# Shaping a minibinder for eIF2B subunit alpha

The target was the alpha subunit of translation initiation factor eIF2B from Entelegynae, a group of spiders. The sequence used may cover only one domain.

Target sequence: MDNERAVEKFKNLLVDDPDLSPAVAALRVLMDFMNEDTSETIQGLEKSIKSLVEALNTVDFSVTSVKSACELFMRFITLASLDHSDIKECRRVLSLRAVKFLRRVSNARAKIAKIGEKFIFDDQVILIHSHSRVVYQTLVEAHASKKRFHVYITESAPDFSGKLMYEKLEKAGLSCTLILDAAVSYVF

The starting binder had 87 residues: GRNFIILDADDPADLEALLLEAEDSEENSQEERLALELAALMLFARTGANPETRRLIREYLKKIKRQSKNPRLEKYFRAVERALDSR

Folding the sequences together gives this model.
Amino acid sequence: MDNERAVEKFKNLLVDDPDLSPAVAALRVLMDFMNEDTSETIQGLEKSIKSLVEALNTVDFSVTSVKSACELFMRFITLASLDHSDIKECRRVLSLRAVKFLRRVSNARAKIAKIGEKFIFDDQVILIHSHSRVVYQTLVEAHASKKRFHVYITESAPDFSGKLMYEKLEKAGLSCTLILDAAVSYVF
Amino acid sequence: GRNFIILDADDPADLEALLLEAEDSEENSQEERLALELAALMLFARTGANPETRRLIREYLKKIKRQSKNPRLEKYFRAVERALDSR
């Protein structure tokens, strides 16, 4: 798999699953790329992965979380290379660490939402900006706990990620209002 | 009047980055729990005009800071403190 195919896979993952974190998508692509890589040395593997990391960080969908995930993957390579001189074993250990981390991230959002909902009380008016998967889940968790609150969501021009957030919250049954970015002072 | 709070996660990647800083900890360890609690506080860092919520966050943050031994979390403590102090 070359860098161009890997970047296309990354973009397709994000388009195909809007709830998929860009960091998770990046890690999945890095793992697939590493498993198909034919380097005979750890140094060759590291060089190939570094090249892909640079390509992933230039894509329009690249955000801070993608950069952080790539840095973690590079750290996993370094740690595996210190413990193992065999490239096959290094690949195996790297894959296991990445799978374990992906599972922890998947579980963590729900745990954070459960903690965060404790700061949401009846009769609160909540203002949110943009779209956030963890904010979404926190609000849904508070709603499932029968708390009564209202959410104002700014539209977040020019990407309109707040409109997407509004639609998700409305579909989940929460009481919410979409507002223009300029309207915040009139509401609060 | 009504209680206002602001949930602001301008960069939701900070959650994943925070978990990356706790990667060396065991799953379900105290270190992981403290990182998750800090991530939850970051959602509420800009609580607007709700002094009750701001006070609760500050108390909780002090508790986490006393228990935490992970120096990688220091920048997140500072980020929450700056948000609370910006009013």
């Amino acid at each position: 798999m070359d860098n161009e195919r890997a970047v296309e896979k990354f973009k397709n993952l994000l388009v195909d699953d809007p709830d998929l974190s860009p960091a998770v998508a990046a890690l999945r692509v890095l793992m697939d790329f590493m498993n198909e890589d034919t380097s005979e040395t750890i140094q060759g593997l590291e060089k190939s992965i570094k090249s892909l990391v640079e390509a992933l960080n230039t894509v329009d969908f690249s955000v801070t979380s993608v950069k952080s995930a790539c840095e973690l993957f590079m750290r996993f390579i370094t740690l595996a290379s210190l413990d193992h001189s065999d490239i096959k074993e290094c690949r195996r250990v790297l894959s296991l660490r990445a799978v374990k981390f992906l599972r922890r991230v998947s579980n963590a959002r729900a745990k954070i939402a459960k903690i965060g909902e404790k700061f949401i009380f009846d009769d609160q008016v909540i203002l949110i900006h943009s779209h956030s998967r963890v904010v979404y889940q926190t609000l849904v968790e508070a709603h499932a706990s029968k708390k009564r609150f209202h959410v104002y969501i700014t539209e977040s021009a020019p990407d309109f990620s707040g409109k997407l957030m509004y639609e998700k919250l409305e579909k989940a049954g929460l009481s919410c209002t979409l507002i223009l970015d300029a309207a915040v002072s009139y509401v609060f | 009047g009504r209680n206002f709070i602001i949930l602001d996660a301008d960069d939701p990647a900070d959650l994943e980055a925070l978990l990356l800083e706790a990667e060396d900890s065991e799953e379900n360890s105290q270190e992981e729990r403290l990182a998750l609690e800090l991530a939850a506080l970051m959602l509420f860092a800009r609580t607007g005009a709700n002094p009750e919520t701001r006070r609760l966050i500050r108390e909780y943050l002090k508790k986490i800071k006393r228990q935490s031994k992970n120096p990688r979390l220091e920048k997140y403590f500072r980020a929450v403190e700056r948000a609370l102090d910006s009013r």

The site combined an exposed strand edge, target residues V125 to L127, with a neighboring helix bearing hydrophobic I112, I115 and F119 and basic R104 and K111. The binder paired its own strand with that edge and laid its helices alongside. All structures and binding changes here were computed, not measured in the lab.

## 1. I5L/F44N

Binding under I5L/F44N was predicted to be impaired. On the binder's strand, L5 kept the backbone hydrogen bonds to the target's V125 and L127 but lost touch with Q124. In the second helix, F44 had covered the target's G116, F119 and I120, whereas the smaller, polar asparagine reached only F119. Uncovering that hydrophobic patch was a plausible cost, though neither replacement was tested alone.

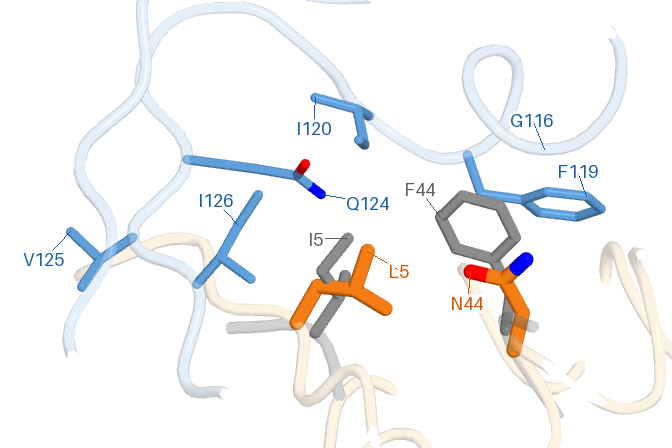
I5L/F44N near the target's F119, I120 and I126, with old side chains in gray, new ones in orange and target residues in blue. Only one of the repeated predictions is pictured each time, with dashes for its possible hydrogen bonds; the text goes by what most predictions agree on, which may be fewer bonds.

## 2. N3M/F4Q

Compared with the best design so far, N3M/F4Q was predicted to preserve affinity. At the start of the binder's strand, N3 had made a backbone hydrogen bond to the target's V125, and F4 had rested against V125 and F188. Both new residues only grazed V125, suggesting that this end of the strand had contacts to spare. The starting design stayed in place.

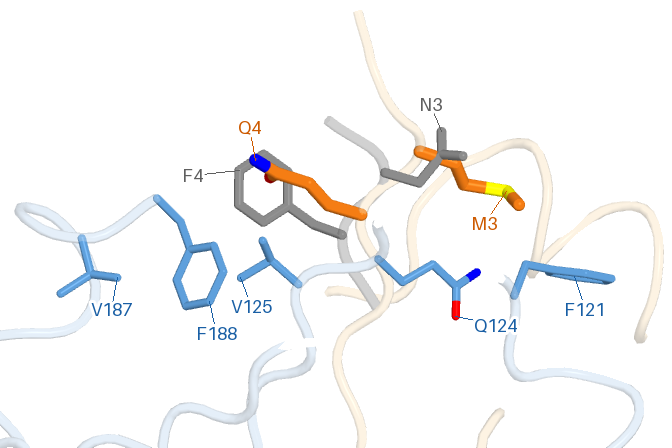
N3M/F4Q beside the target's Q124, V125 and F188.

## 3. N50S/L56I

With N50S/L56I applied, the modelled hold on the target persisted essentially unchanged. The binder's loop residue N50 had only brushed the target's Q124, so serine gave up little. In the third helix, isoleucine at 56 traded the target's F121 for F119, one aromatic neighbor for another. Neither replacement was kept.

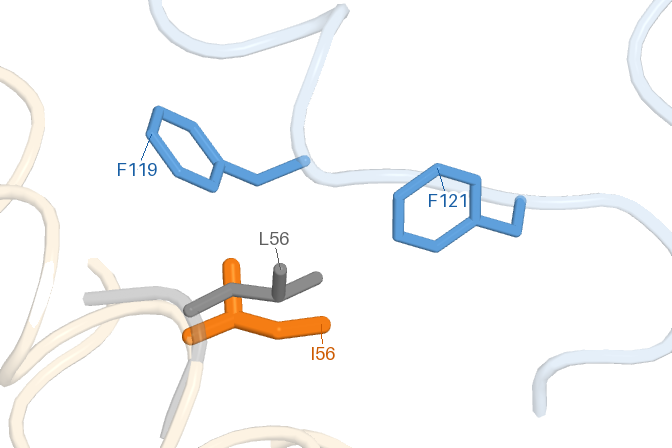
L56I next to the target's F119 and F121.

## 4. E23M/E52R

Next came E23M/E52R, whose predicted binding was stronger than that of the best design so far. In the binder's first helix, M23 retained the glutamate's backbone hydrogen bond to the target's R104 and added packing against F101 and R104. In the third helix, E52 had made no lasting contact, but arginine lay against the target's F121.

Both new side chains are long and flexible and can settle on aromatic rings, so either could have helped. Both were carried forward, despite the loss of a salt bridge between the binder's E27 and the target's R103.

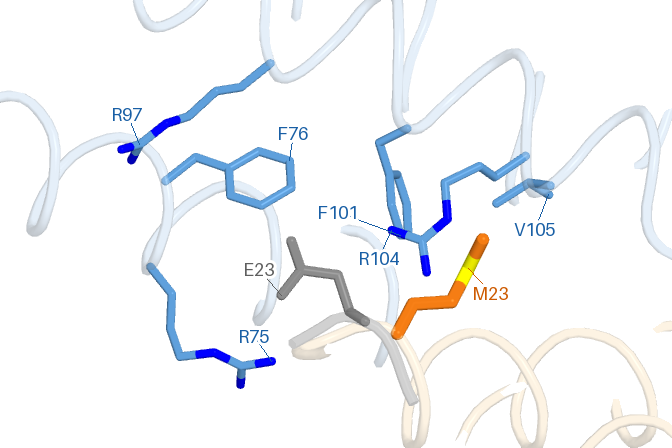
E23M among the target's F76, F101 and R104.

## 5. L36I/R72L

With L36I/R72L, the binder was predicted to hold the target about as firmly. In the second helix, I36 kept leucine's contacts with the target's K111 and I112 and added A108. Replacing the binder's R72, in the fourth helix, removed a positive charge near the target's R75 but formed no new contact. These changes brought no clear benefit and were dropped.

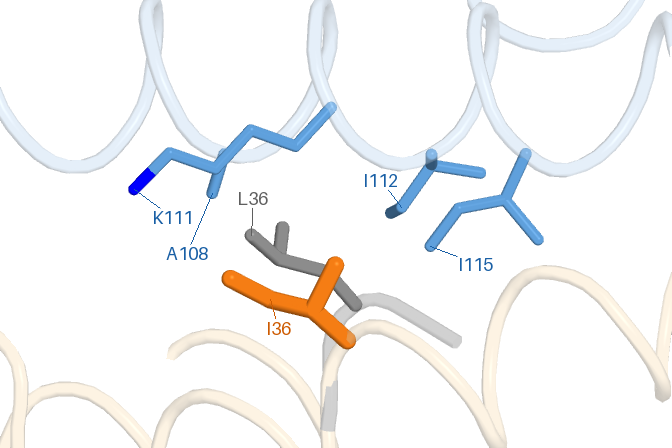
L36I facing the target's A108, K111 and I112.

## 6. A17S/E32Q

Predicted binding under A17S/E32Q was preserved. In the binder's first helix, A17 had touched the target's T64, while serine hydrogen-bonded to S68. In the second helix, neutral Q32 gave up the salt bridges to the target's R104 and K111. Either those bridges mattered little here or the new contacts made up for them. The mutant was not adopted.

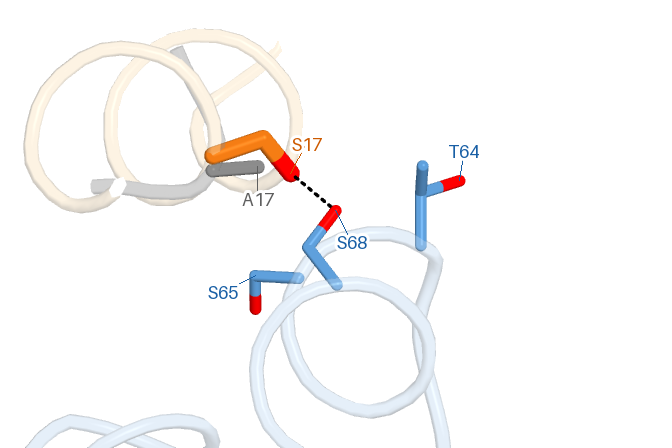
A17S near the target's T64, S65 and S68.

## 7. F4M/L36M

Relative to the best design so far, F4M/L36M was expected to leave affinity about the same, and it was not retained. On the binder's strand, M4 stayed against the target's F188 and exchanged V125 for L127. M36 touched the target's A108, K111 and I112, as isoleucine had, suggesting that this pocket accepted hydrophobic side chains of several shapes.

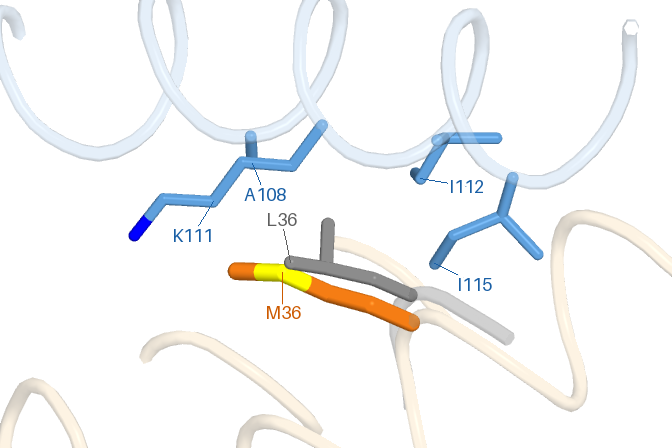
L36M against the target's A108, K111 and I112.

## 8. A13L/D24E

When A13L/D24E was applied, the computed strength of binding held steady. In the binder's first helix, leucine lost the contact A13 had made with the target's V63. In the following loop, glutamate kept aspartate's salt bridge to the target's R75, so either acid seemed able to reach it. The E23M/E52R design remained the one to build on.

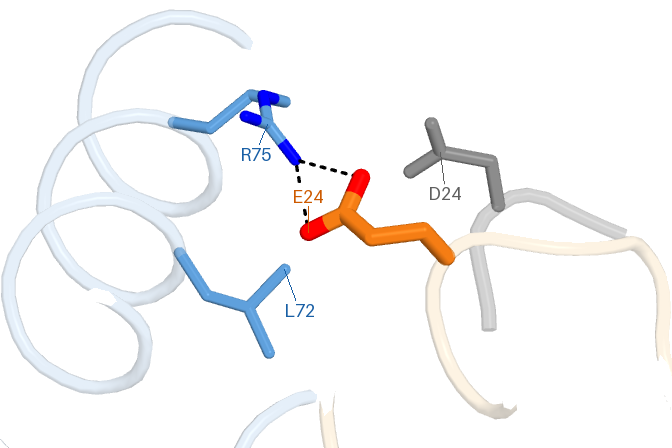
D24E beside the target's L72 and R75.

## 9. E16V/L19H

For E16V/L19H, predicted binding was stronger than for the best design so far. Yet neither new residue in the binder's first helix made lasting contact with the target. E16 had hydrogen-bonded to the target's S21, and L19 had grazed A108.

Instead, the binder settled into a different position. Its L20 left the target's S68, A69 and F101, while its L7 gained I128, its A9 backbone bonded to S132, and its D11 formed a salt bridge with R109. The benefit probably came from this rearrangement, though which replacement prompted it was unclear. Both were carried forward.

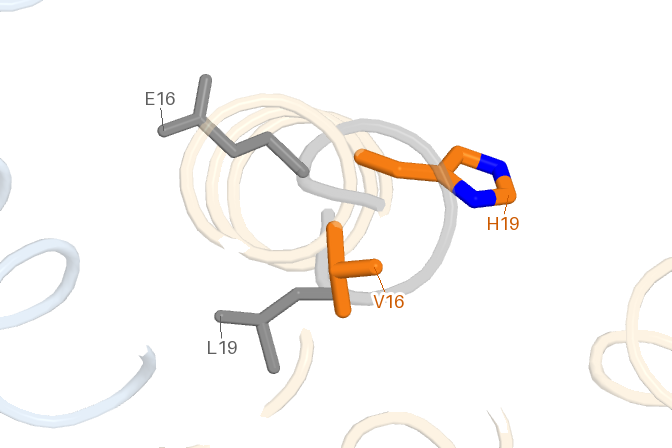
E16V/L19H, with the old binder overlaid on the new pose and no target residue close enough to draw.

## 10. M23V/E27D

With M23V/E27D, the binder was predicted to hold the target less firmly. After the rearrangement, M23 no longer engaged the target, and neither did valine. The binder's loop residue E27 had skimmed the target's K100 and R104, which aspartate did not. Nearby, the binder's A22 and S25 lost backbone hydrogen bonds to the target's R75 and R104, hinting at a disturbed local shape. The mutant was set aside.

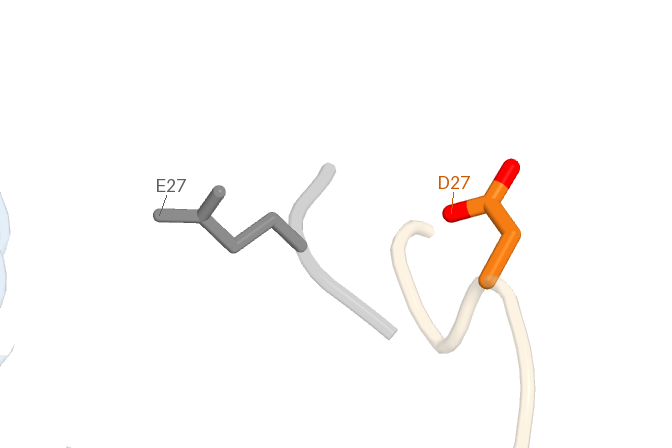
E27D, with the old binder overlaid on the new pose and no target residue close enough to draw.

## 11. L7A/D11G

Binding under L7A/D11G was predicted to be severely impaired. The binder's strand residue L7 had nestled among the target's I126, I128, V135 and L139. Alanine lost that packing, and its backbone bonded to H129 instead of L127. In the next loop, glycine gave up D11's salt bridge to the target's R109 and its contacts with V134. The mutant, which was rejected, probably lost both a hydrophobic anchor and a polar one, but their shares could not be separated.

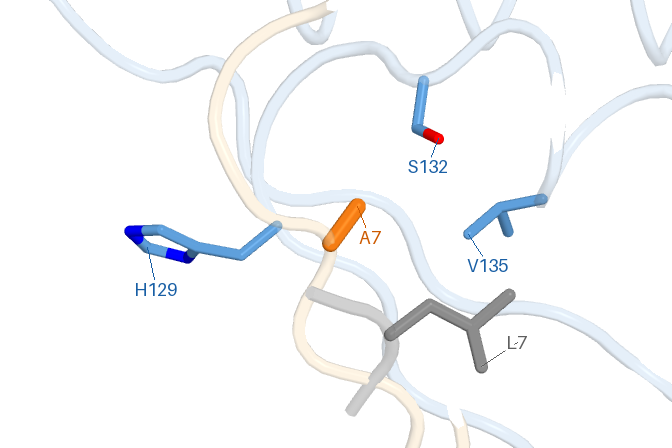
L7A near the target's H129, S132 and V135, with the old binder overlaid on the new pose.

## 12. D24F/K65R

Compared with the best design so far, D24F/K65R was predicted to reduce affinity. F24 exchanged a salt bridge to the target's R75 for packing against L72, R75 and L79. Binder position 65, in the third helix, stayed clear of the target with either residue. The binder also moved, breaking the links from its A9 and D11 to the target's S132 and R109. The new packing apparently did not repay these losses, and the mutant was dropped.

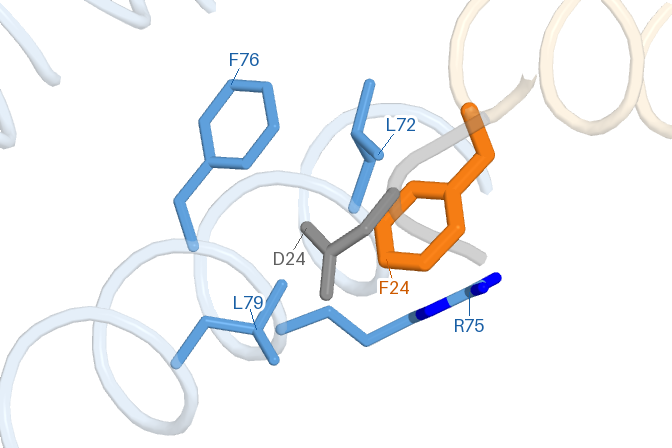
D24F against the target's L72, R75 and L79, with the old binder overlaid on the new pose.

## 13. A40T/R52K

With A40T/R52K applied, modelled binding weakened, so neither replacement was kept. In the binder's second helix, T40 still met the target's I112 and I115, and K52 still met F121. The direct contacts therefore did not explain the result. Threonine's extra bulk may have nudged the helix, since the binder's nearby L43 lost the target's V134.

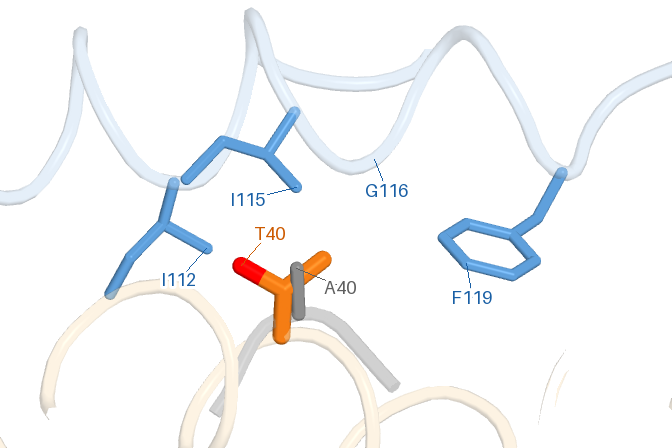
A40T beside the target's I112, I115 and F119.

## 14. E27I/I57L

The E27I/I57L mutant had far weaker predicted binding than the best design so far and was discarded. The binder's I27 still grazed the target's R104, and L57, in the third helix, kept isoleucine's contact with F119. These small local changes did not account for so large a drop. Farther away, the binder's strand loosened, with N3 losing the target's Q124 and V125, and I5 losing I126.

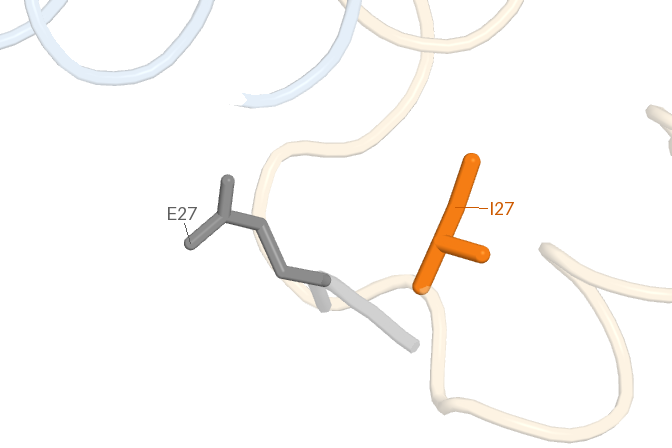
E27I, with the old binder overlaid on the new pose and no target residue close enough to draw.

## 15. A13E/L56N

With A13E/L56N, the binder was expected to hold the target less firmly. A13 had rested against the target's R109, and glutamate added a salt bridge to it. However, the binder's D11 lost its own bridge to that arginine, so the acids may have competed. The smaller, polar N56 kept the target's F119 but lost F121. The mutant went no further.

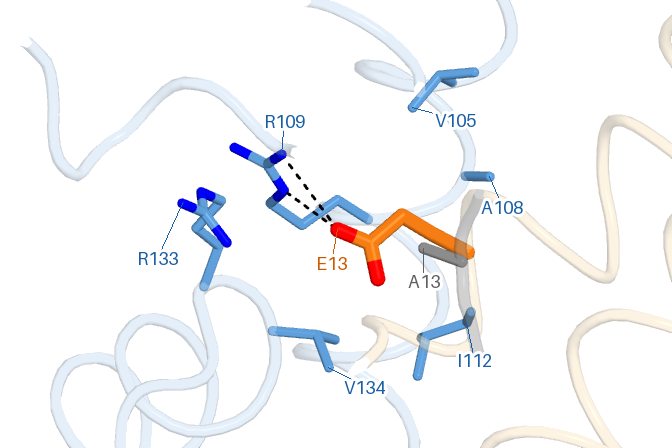
A13E near the target's A108, R109 and V134.

## 16. E26Q/L56R

Under E26Q/L56R, predicted binding was preserved, and the best design so far stood. The binder's loop residue E26 had scarcely reached the target's R104, whereas Q26 made a backbone hydrogen bond to it. R56 touched the target's F119 and F121, just as leucine had. Arginine's long aliphatic stem may have supplied nonpolar surface that leucine and isoleucine also offer but asparagine largely lacks.

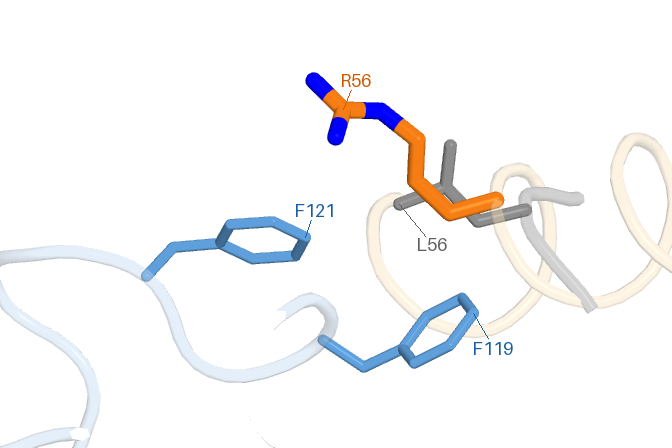
L56R alongside the target's F119 and F121.

## 17. A17E/E37Q

Relative to the best design so far, A17E/E37Q was predicted to lower affinity. In the rearranged first helix, A17 had fitted against the target's F101 and V105, a nonpolar spot probably ill-suited to glutamate, which made no lasting contact. In the second helix, Q37 only brushed the target's I115, where E37 had rested. The binder's D11 also lost the target's R109. Neither replacement was retained.

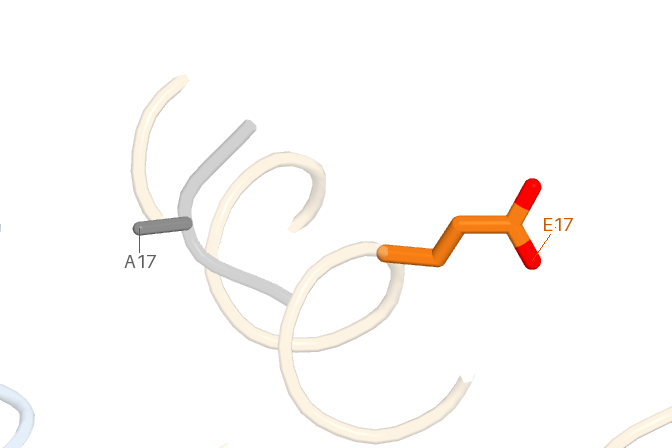
A17E, with the old binder overlaid on the new pose and no target residue close enough to draw.

## 18. E32L/A39M

When E32L/A39M was applied, computed binding weakened sharply. L32 lost the salt bridges to the target's R104 and K111, while M39 touched I112 as alanine had. The binder's D11 and A13 also came away from the target's R109. Since E32Q had been tolerated in the earlier pose, the missing charge might not have been the whole cause. Leucine beside basic residues, or crowding by methionine, could have contributed. The mutant was rejected.

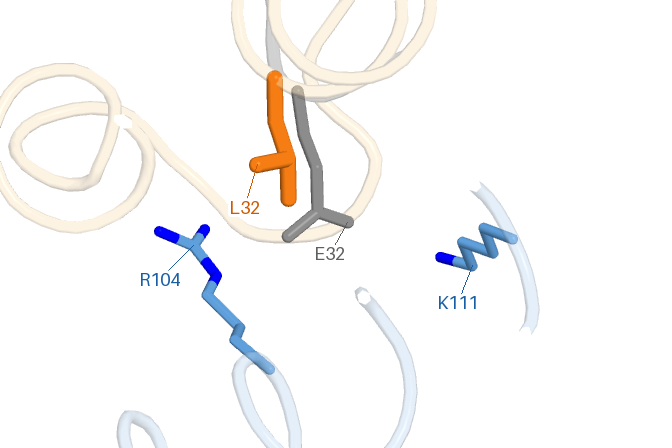
E32L near the target's R104 and K111.

## What this target wants from a binder

The best design overall carried E16V/L19H/E23M/E52R. It was predicted to bind better than the starting design, with a confidently modelled interface.

Final sequence: GRNFIILDADDPADLVALHLEAMDSEENSQEERLALELAALMLFARTGANPRTRRLIREYLKKIKRQSKNPRLEKYFRAVERALDSR

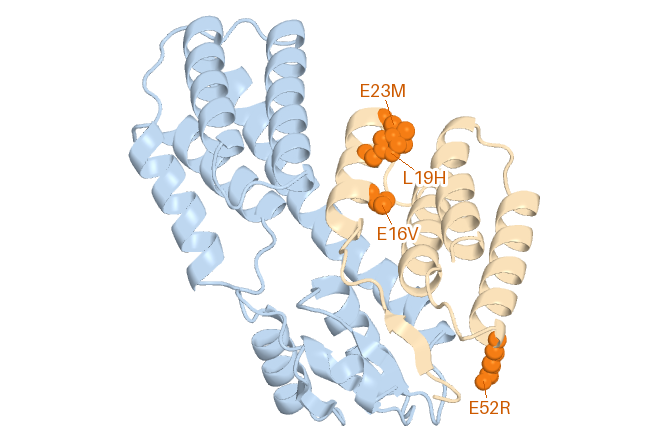
The final complex, with the target in pale blue, the binder in pale orange and side chains that differ from the start as orange spheres.

The predictions favored a binder strand paired with the target's V125 to L127, with hydrophobic side chains at binder positions 5 and 7. Against the target's I112, I115 and F119, they favored a largely nonpolar face: a medium-sized hydrophobic residue at 36, alanines at 39 and 40, and phenylalanine at 44. Side chains with substantial aliphatic portions at 52 and 56 covered the target's F121. In the first helix, the binder's small A17 and hydrophobic L18 met the target's F101.

Around this core, the favored design matched acids to the target's basic residues: D11 and D14 to R109, D24 to R75, and E21 and E32 to R104.

The predictions argued against mutants that shrank the binder's L7 or F44, enlarged its A39 or A40, put acids at 13 or 17, or broke the link between its D11 and the target's R109. Because replacements came in pairs, these cautions apply most securely to the combinations tried. Overall, the predictions favored keeping the whole interface seated over adding any single attractive contact.